Researcher: The surface this nanobody covers is a mostly helical patch of acidic and hydrophobic side chains on the DUF7041 domain-containing protein from Petrolisthes cinctipes.

The target sequence is: MENQTTSPAVYGPPPPFVGDSPDIWIIQLDLYFARAQIAQQEVKFQTAVSLLPAHHVMEFIDMIRDPSVQAYDELCGALRSLLGKSTEENLRSILAAQQLGDRKPS

The starting binder is: QVQLVESGGGLVQAGGSLRLSCAASRSISKLFKLGWYRQAPGKQRELVADILGRSTINYADSVKGRFTIARDNAKNTAYLQMNSLKPEDTAVYYCNALPYSNIDEGLWGQGTQVTVSS

Predicted complex (target, then binder):
Amino acid sequence: MENQTTSPAVYGPPPPFVGDSPDIWIIQLDLYFARAQIAQQEVKFQTAVSLLPAHHVMEFIDMIRDPSVQAYDELCGALRSLLGKSTEENLRSILAAQQLGDRKPS
Amino acid sequence: QVQLVESGGGLVQAGGSLRLSCAASRSISKLFKLGWYRQAPGKQRELVADILGRSTINYADSVKGRFTIARDNAKNTAYLQMNSLKPEDTAVYYCNALPYSNIDEGLWGQGTQVTVSS
């Protein structure tokens, strides 16, 4: 018998959203889930969405309304891609764009 | 598996307009990114415009003010309206998408040729 709401005080609250460093927030959130023994994608997803500011909920509303069985992993990937363009990430992007990899479409 | 099919390319005189369409075989609500790239002969593929999520739109500087990207979830279609076309816009235009399920590996259409004569 499990109830995810019965243990928030034992494990503390989940970490608040940090948009400047989505990779750091996701790491902290994953550590929270590991400590709380939360493994289910659905529970992780619902927790993460509840911490997002409203404009990100609206940005991702299509996946939030119809989540997949891997929704937490998909949300994390989308957040990194949308928000991960820090100053260092912008530099990496510029350098990667100069490097033409053998990425399909051919 | 989502398939992308471009249409609307062709030959047009400088100053003219074209509208490209990218039809998806499944709901575009499952796509994180929809966009257009172009590749001229002997050049690298370059971003023209994309939409991330519902409303985050990016344009290449060379097309700002002339091109407009839109998505229509009900028709599972993305559009690129191209106005004030220049010979430098001549390229194969590719529709691109990144599904939420595999954001690291893009889906590509076969491309549609746009040729702008001077």

Numbering is sequential along each chain, with no antibody scheme. How should I read the outcomes?

Modeller: All structures and outcomes here are computed, and no experiment supports them. The patch spans target M58 to D66 and E74 to L82. Each mutant is compared with the reference, the best design so far.

Researcher: What does R54->V do in the binder's CDR2?

Modeller: It is computed to be favorable, and this mutant becomes the reference. Arginine forms a salt bridge with target D62 but also sits near the positive target R65. Valine keeps the backbone-to-backbone hydrogen bond with target E59 and rests against E59, I61 and D62. Relief from charge repulsion may outweigh the lost salt bridge.

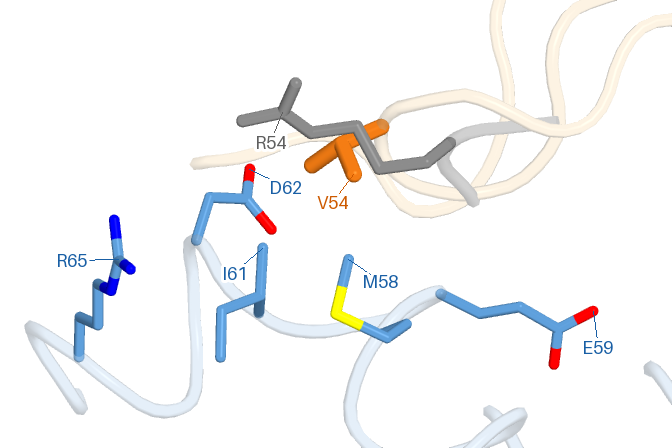
R54->V near target E59, I61, D62 and R65, with the old side chain gray, the new one orange and target residues blue. Each close-up shows one of several predicted models, with close polar atoms joined by dashes; some don't hold up in repeat predictions, and the text doesn't count them.

Researcher: And K30->R, in CDR1?

Modeller: That edit is computed to be unfavorable. Lysine lies along target D62, M63 and D66, making a salt bridge with D66. Arginine keeps M63, reaches S68 and hydrogen-bonds to the D66 backbone, but gives up the salt bridge and the D62 contact. Its broader tip may fit less well despite the matching charge.

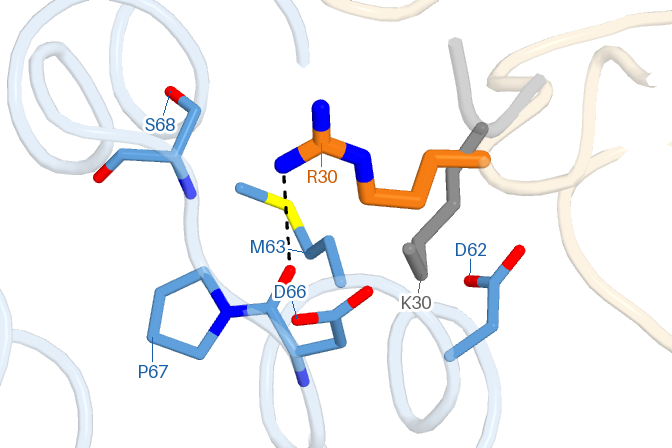
K30->R with target D62, M63, D66 and S68.

Researcher: What about Y100->R in CDR3?

Modeller: The computed effect is strongly unfavorable. The tyrosine sits against target F60, M63, E74 and A78, and with arginine the binder cannot be placed reliably. A flexible, charged chain is probably a poor substitute for a ring on this largely hydrophobic spot.

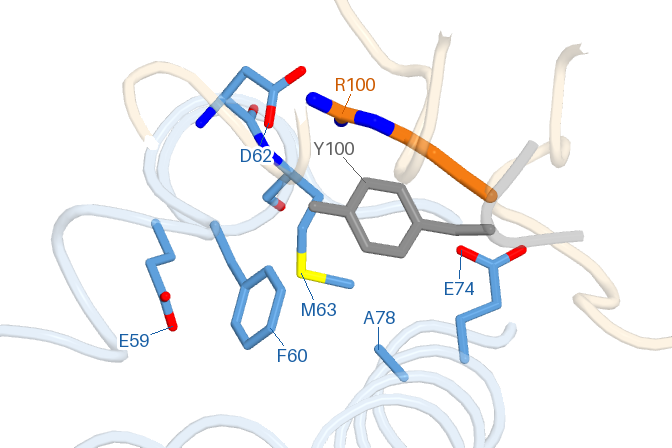
Y100->R laid onto the earlier design's pose, near target F60, M63, E74 and A78.

Researcher: How does the neighboring edit, S101->G, fare?

Modeller: It is computed to be very unfavorable. Serine only grazes target E74, so lost contacts hardly explain why the mutant has no dependable docking position. Glycine may loosen the loop that presents binder Y100.

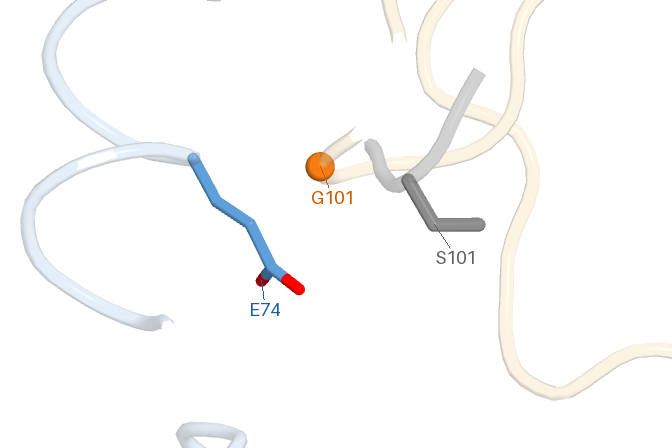
S101->G beside target E74.

Researcher: Suppose L52->I and V54->R come together in CDR2.

Modeller: The pair is computed to be neutral, so the reference stays. Isoleucine touches target L82 as leucine does. Arginine regains its salt bridge to target D62 and its closeness to R65, while binder S29 and N73 pick up D62 and binder K30 loses its packing contacts. Since arginine alone fares worse than valine, isoleucine may be compensating.

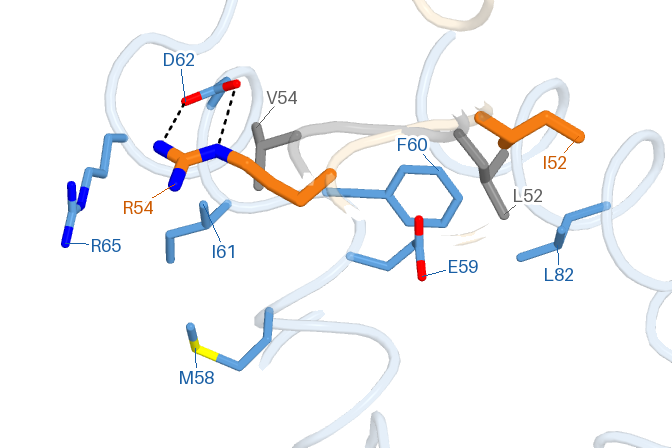
L52->I and V54->R with target E59, D62, R65 and L82.

Researcher: What happens with Y100->D?

Modeller: This is computed to be strongly unfavorable, and no trustworthy complex emerges. Aspartate is probably too short to cover target F60, M63 and A78 as the ring does, and it would bring a negative charge toward target E74.

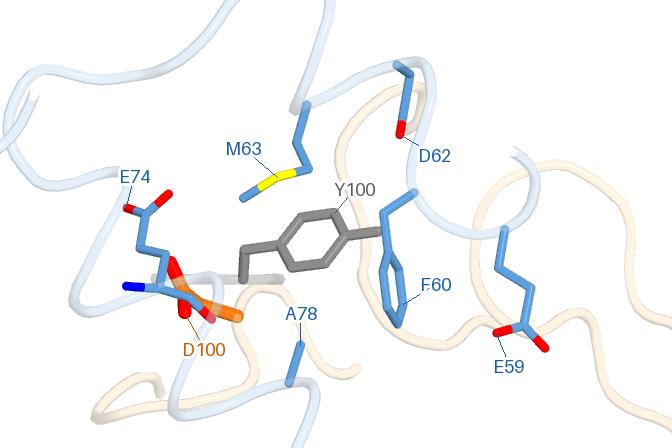
Y100->D laid onto the earlier design's pose, near target F60, M63, E74 and A78.

Researcher: And K30->R combined with G53->P in CDR2?

Modeller: Together they are computed to be unfavorable. Here arginine forms salt bridges with target D62 and D66, and proline presses on target E59, which glycine merely brushes. The added contacts do not explain the decline. K30->R is also unfavorable alone, so proline's own effect is unclear.

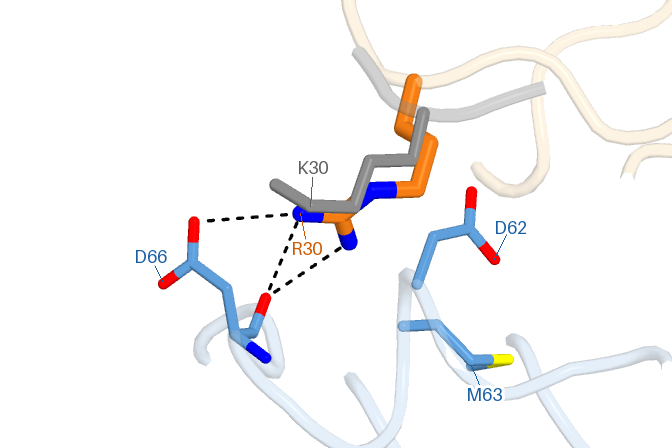
K30->R with target D62, M63 and D66.

Researcher: What comes of L52->I with L98->V in CDR3?

Modeller: The combination is computed to be favorable, and both edits enter the reference, joining V54. Isoleucine keeps leucine's contact with target L82 and adds one with E59, perhaps because its branching suits that space. Neither residue at binder position 98 touches the target consistently, so any effect there is probably indirect. The credit cannot be assigned to either edit alone.

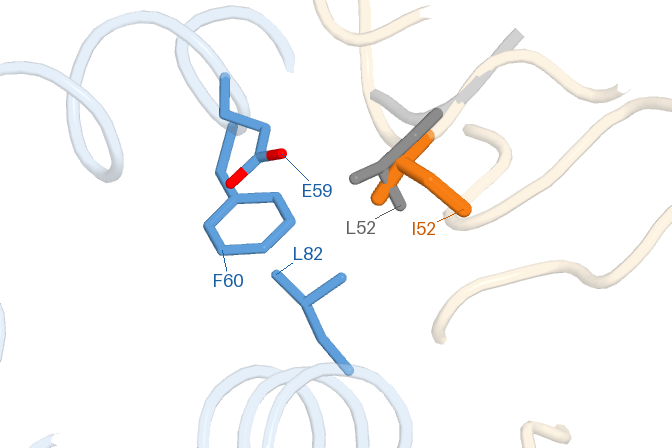
L52->I with target E59, F60 and L82.

Researcher: How about Y100->H?

Modeller: The result is computed to be highly unfavorable, with the binder's placement left uncertain. Histidine offers a ring, but a smaller, more polar one, which probably cannot replace tyrosine against target F60, M63 and A78.

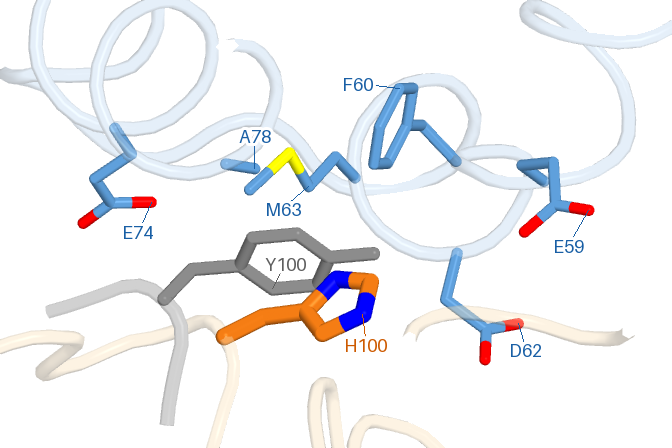
Y100->H with target F60, M63, E74 and A78.

Researcher: What does S55->T do in CDR2?

Modeller: It is computed to make no real difference, and serine stays. Serine skims target M58 and E59, whereas threonine leans more firmly on E59. The extra methyl group seems to be tolerated without adding anything useful.

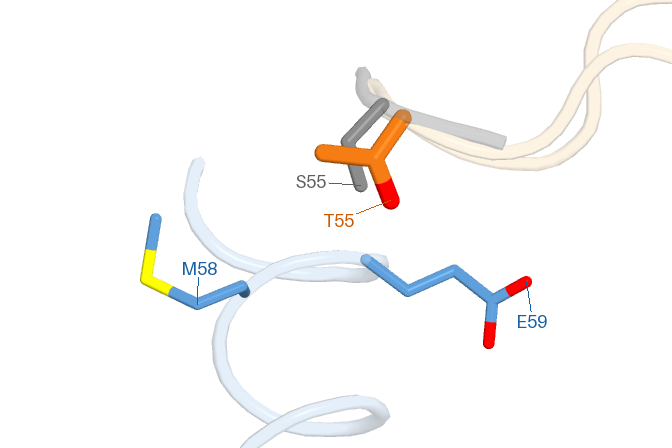
S55->T beside target M58 and E59.

Researcher: And I52->Y?

Modeller: That is computed to be markedly unfavorable. Tyrosine keeps target L82 but loses isoleucine's contact with E59, and binder V54 shifts from target D62 toward E59. The ring may be too bulky for a site that accepts leucine and isoleucine.

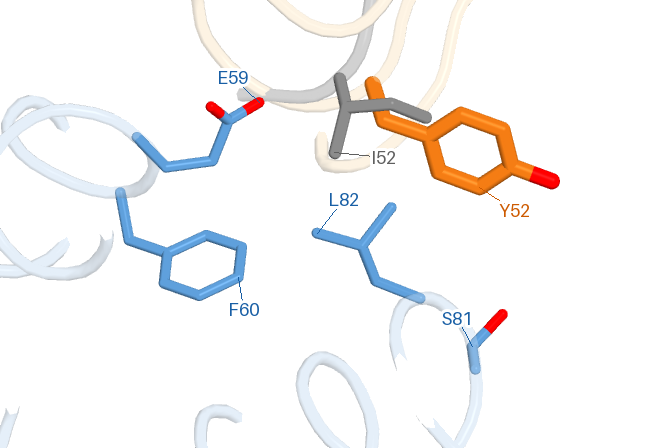
I52->Y with target E59, F60, S81 and L82.

Researcher: What if I52->Y is paired with F32->I in CDR1?

Modeller: The double mutant is computed to be strongly unfavorable. In the reference, binder F32 covers target F60, A78, S81 and L82, next to where I52 sits. I52->Y alone does badly but still yields a defined complex, whereas this pair does not, which hints that the phenylalanine helps seat the binder.

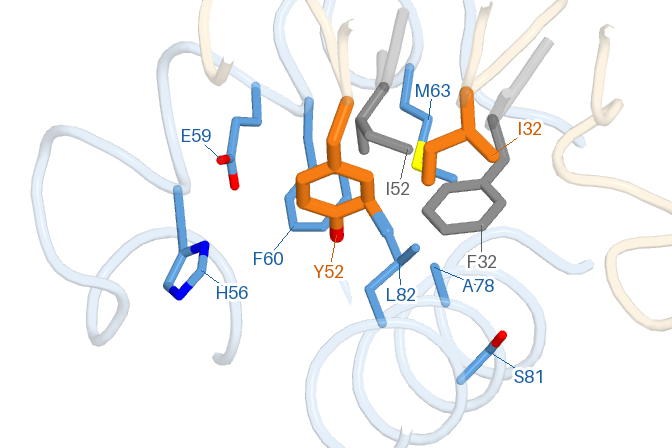
F32->I and I52->Y with target E59, F60, A78, S81 and L82.

Researcher: What is the outcome for V54->E?

Modeller: It is computed to be very unfavorable. The backbone hydrogen bond to target E59 survives, and glutamate touches I61 and D62. However, it puts a negative charge next to D62, where valine is neutral, so repulsion is the likely cost.

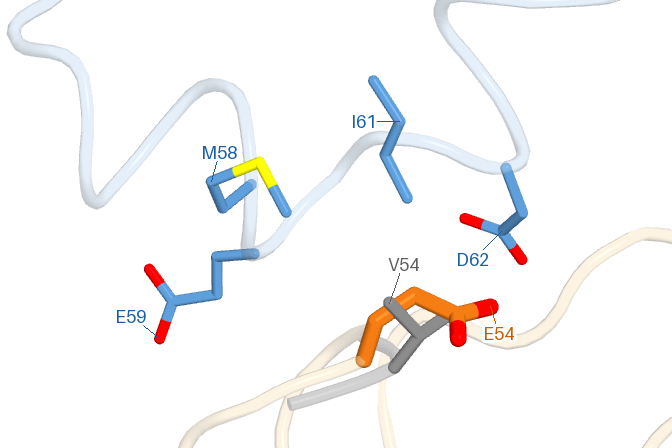
V54->E with target E59, I61 and D62.

Researcher: And T56->V, also in CDR2?

Modeller: The swap is computed to be unfavorable. Threonine both touches target E59 and hydrogen-bonds to it. Valine has a similar shape and even reaches target L82, but it has no hydroxyl and loses that bond, which probably matters more. Binder V54 also slips off target D62.

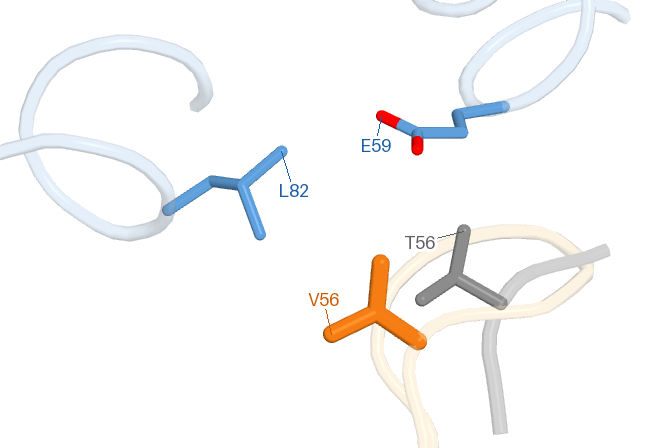
T56->V with target E59 and L82.

Researcher: How do Y100->D and S101->N fare together?

Modeller: They are computed to be strongly unfavorable. No reliable arrangement replaces the one in which tyrosine covers target F60, M63, E74 and A78 and serine skirts E74. Y100->D alone does the same to the earlier reference, so all we learn about asparagine is that it offers no rescue.

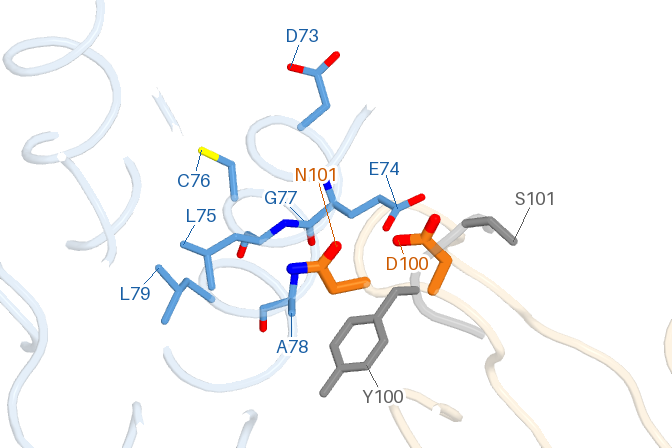
Y100->D and S101->N laid onto the earlier design's pose, near target E74, G77 and A78.

Researcher: What about T56->Y with Y100->F?

Modeller: This mutant is computed to be highly unfavorable. Phenylalanine holds target F60, M63 and A78 but loses E74. Tyrosine at binder position 56 reaches target L82 and bonds to E59 through the backbone in place of threonine's side-chain bond, while binder S55 gains hydrogen bonds to E59. Either edit, or both, could be responsible.

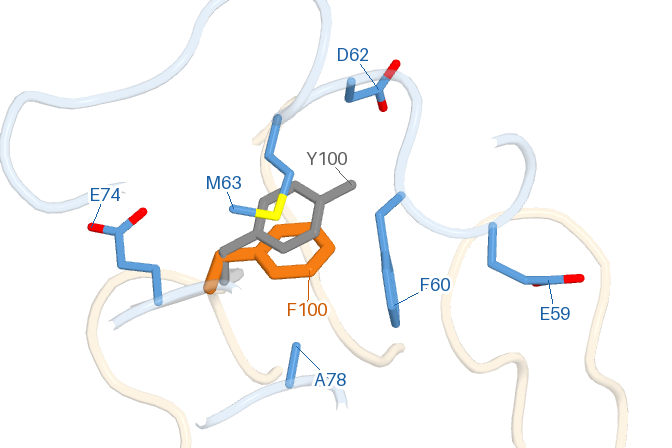
Y100->F with target F60, M63, E74 and A78.

Researcher: And K30->H with V54->R?

Modeller: The pair is computed to be very unfavorable. Histidine hydrogen-bonds to target D66 but lacks lysine's salt bridge and its contact with M63. Arginine again pairs with target D62. A shorter, mostly uncharged residue at binder position 30 plausibly hurts, though arginine may share the blame.

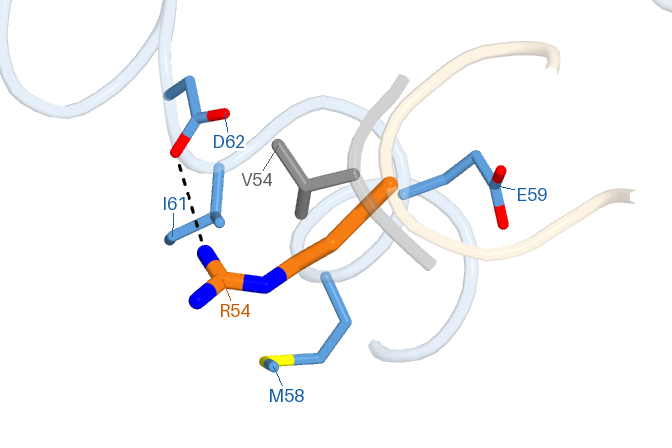
V54->R with target E59, I61 and D62.

Researcher: What does I103->L do in CDR3?

Modeller: It is computed to be unfavorable. Isoleucine lies over target G77 and A78, while leucine keeps only G77. Binder F32 also loses target L82, and CDR2 shifts its contacts toward E59. Such small target residues leave a shallow surface, where the position of a branch probably affects how the whole binder sits.

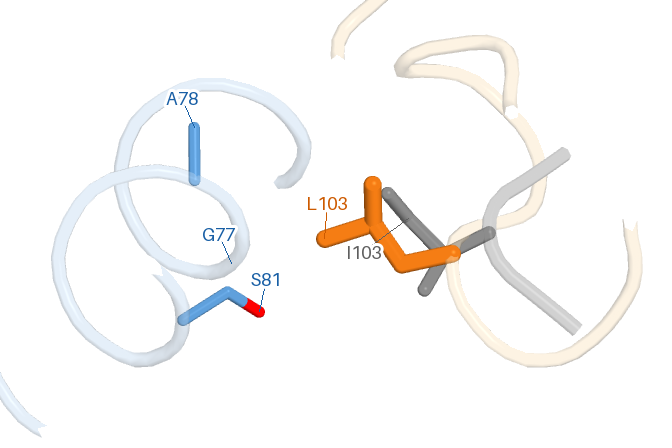
I103->L with target G77, A78 and S81, the old binder laid onto the new pose.

Researcher: And S55->P?

Modeller: The edit is computed to be strongly unfavorable. Proline makes firmer contact with target E59 than serine does, but so does the neutral S55->T, so contact alone is no explanation. Proline restricts the backbone and removes its amide hydrogen, which may disturb the turn between binder V54 and T56.

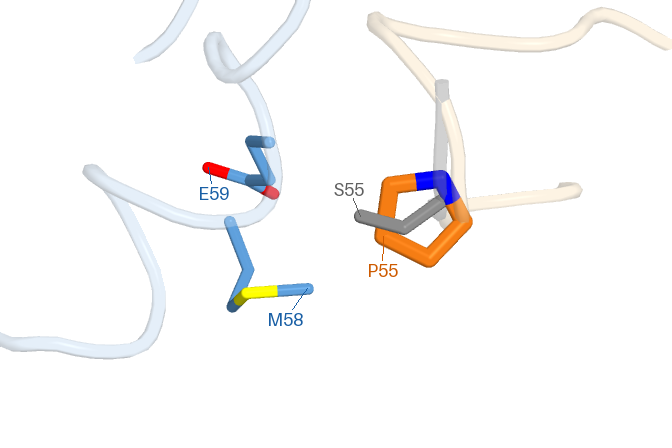
S55->P beside target M58 and E59.

Researcher: Which design is best overall?

Modeller: It is the reference carrying L52->I, R54->V and L98->V. Together these are computed to be strongly favorable relative to the start, and the interface is predicted with confidence.

Its sequence is: QVQLVESGGGLVQAGGSLRLSCAASRSISKLFKLGWYRQAPGKQRELVADIIGVSTINYADSVKGRFTIARDNAKNTAYLQMNSLKPEDTAVYYCNAVPYSNIDEGLWGQGTQVTVSS

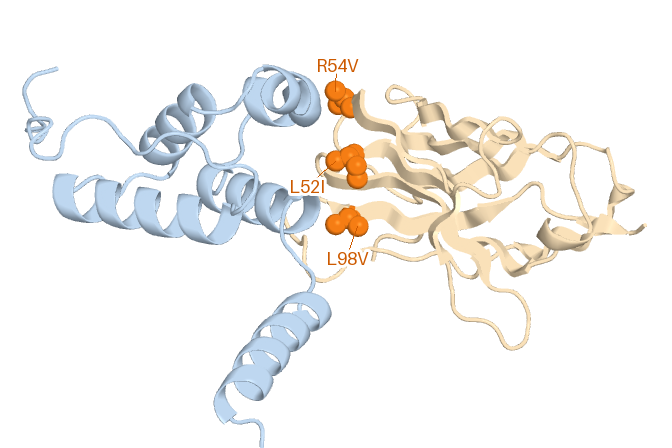
The final complex, with the target pale blue, the binder pale orange and the side chains that differ from the start as orange spheres.

Researcher: So what does this target want from a binder?

Modeller: The predictions favor aromatic cover for the hydrophobic center, with binder Y100 against target F60, M63, E74 and A78, and binder F32 against F60, A78, S81 and L82. Branched aliphatic residues suit the edges: binder I103 over target G77 and A78, and binder I52 by target E59 and L82, an edit seen to help only alongside V98.

On the acidic side, they favor binder K30 pairing with target D66, the hydroxyl of binder T56 bonding to target E59, and a compact, neutral V54 beside target D62, with its backbone bonded to E59. Serine or threonine serves at binder position 55.

In the binder, they argue against charge at 54, arginine at 30, a bulky ring at 52, valine at 56, leucine at 103, and charged residues or histidine at 100. Glycine at 101 and proline at 55 are also disfavored, probably because loop shape matters even where a side chain scarcely meets the target.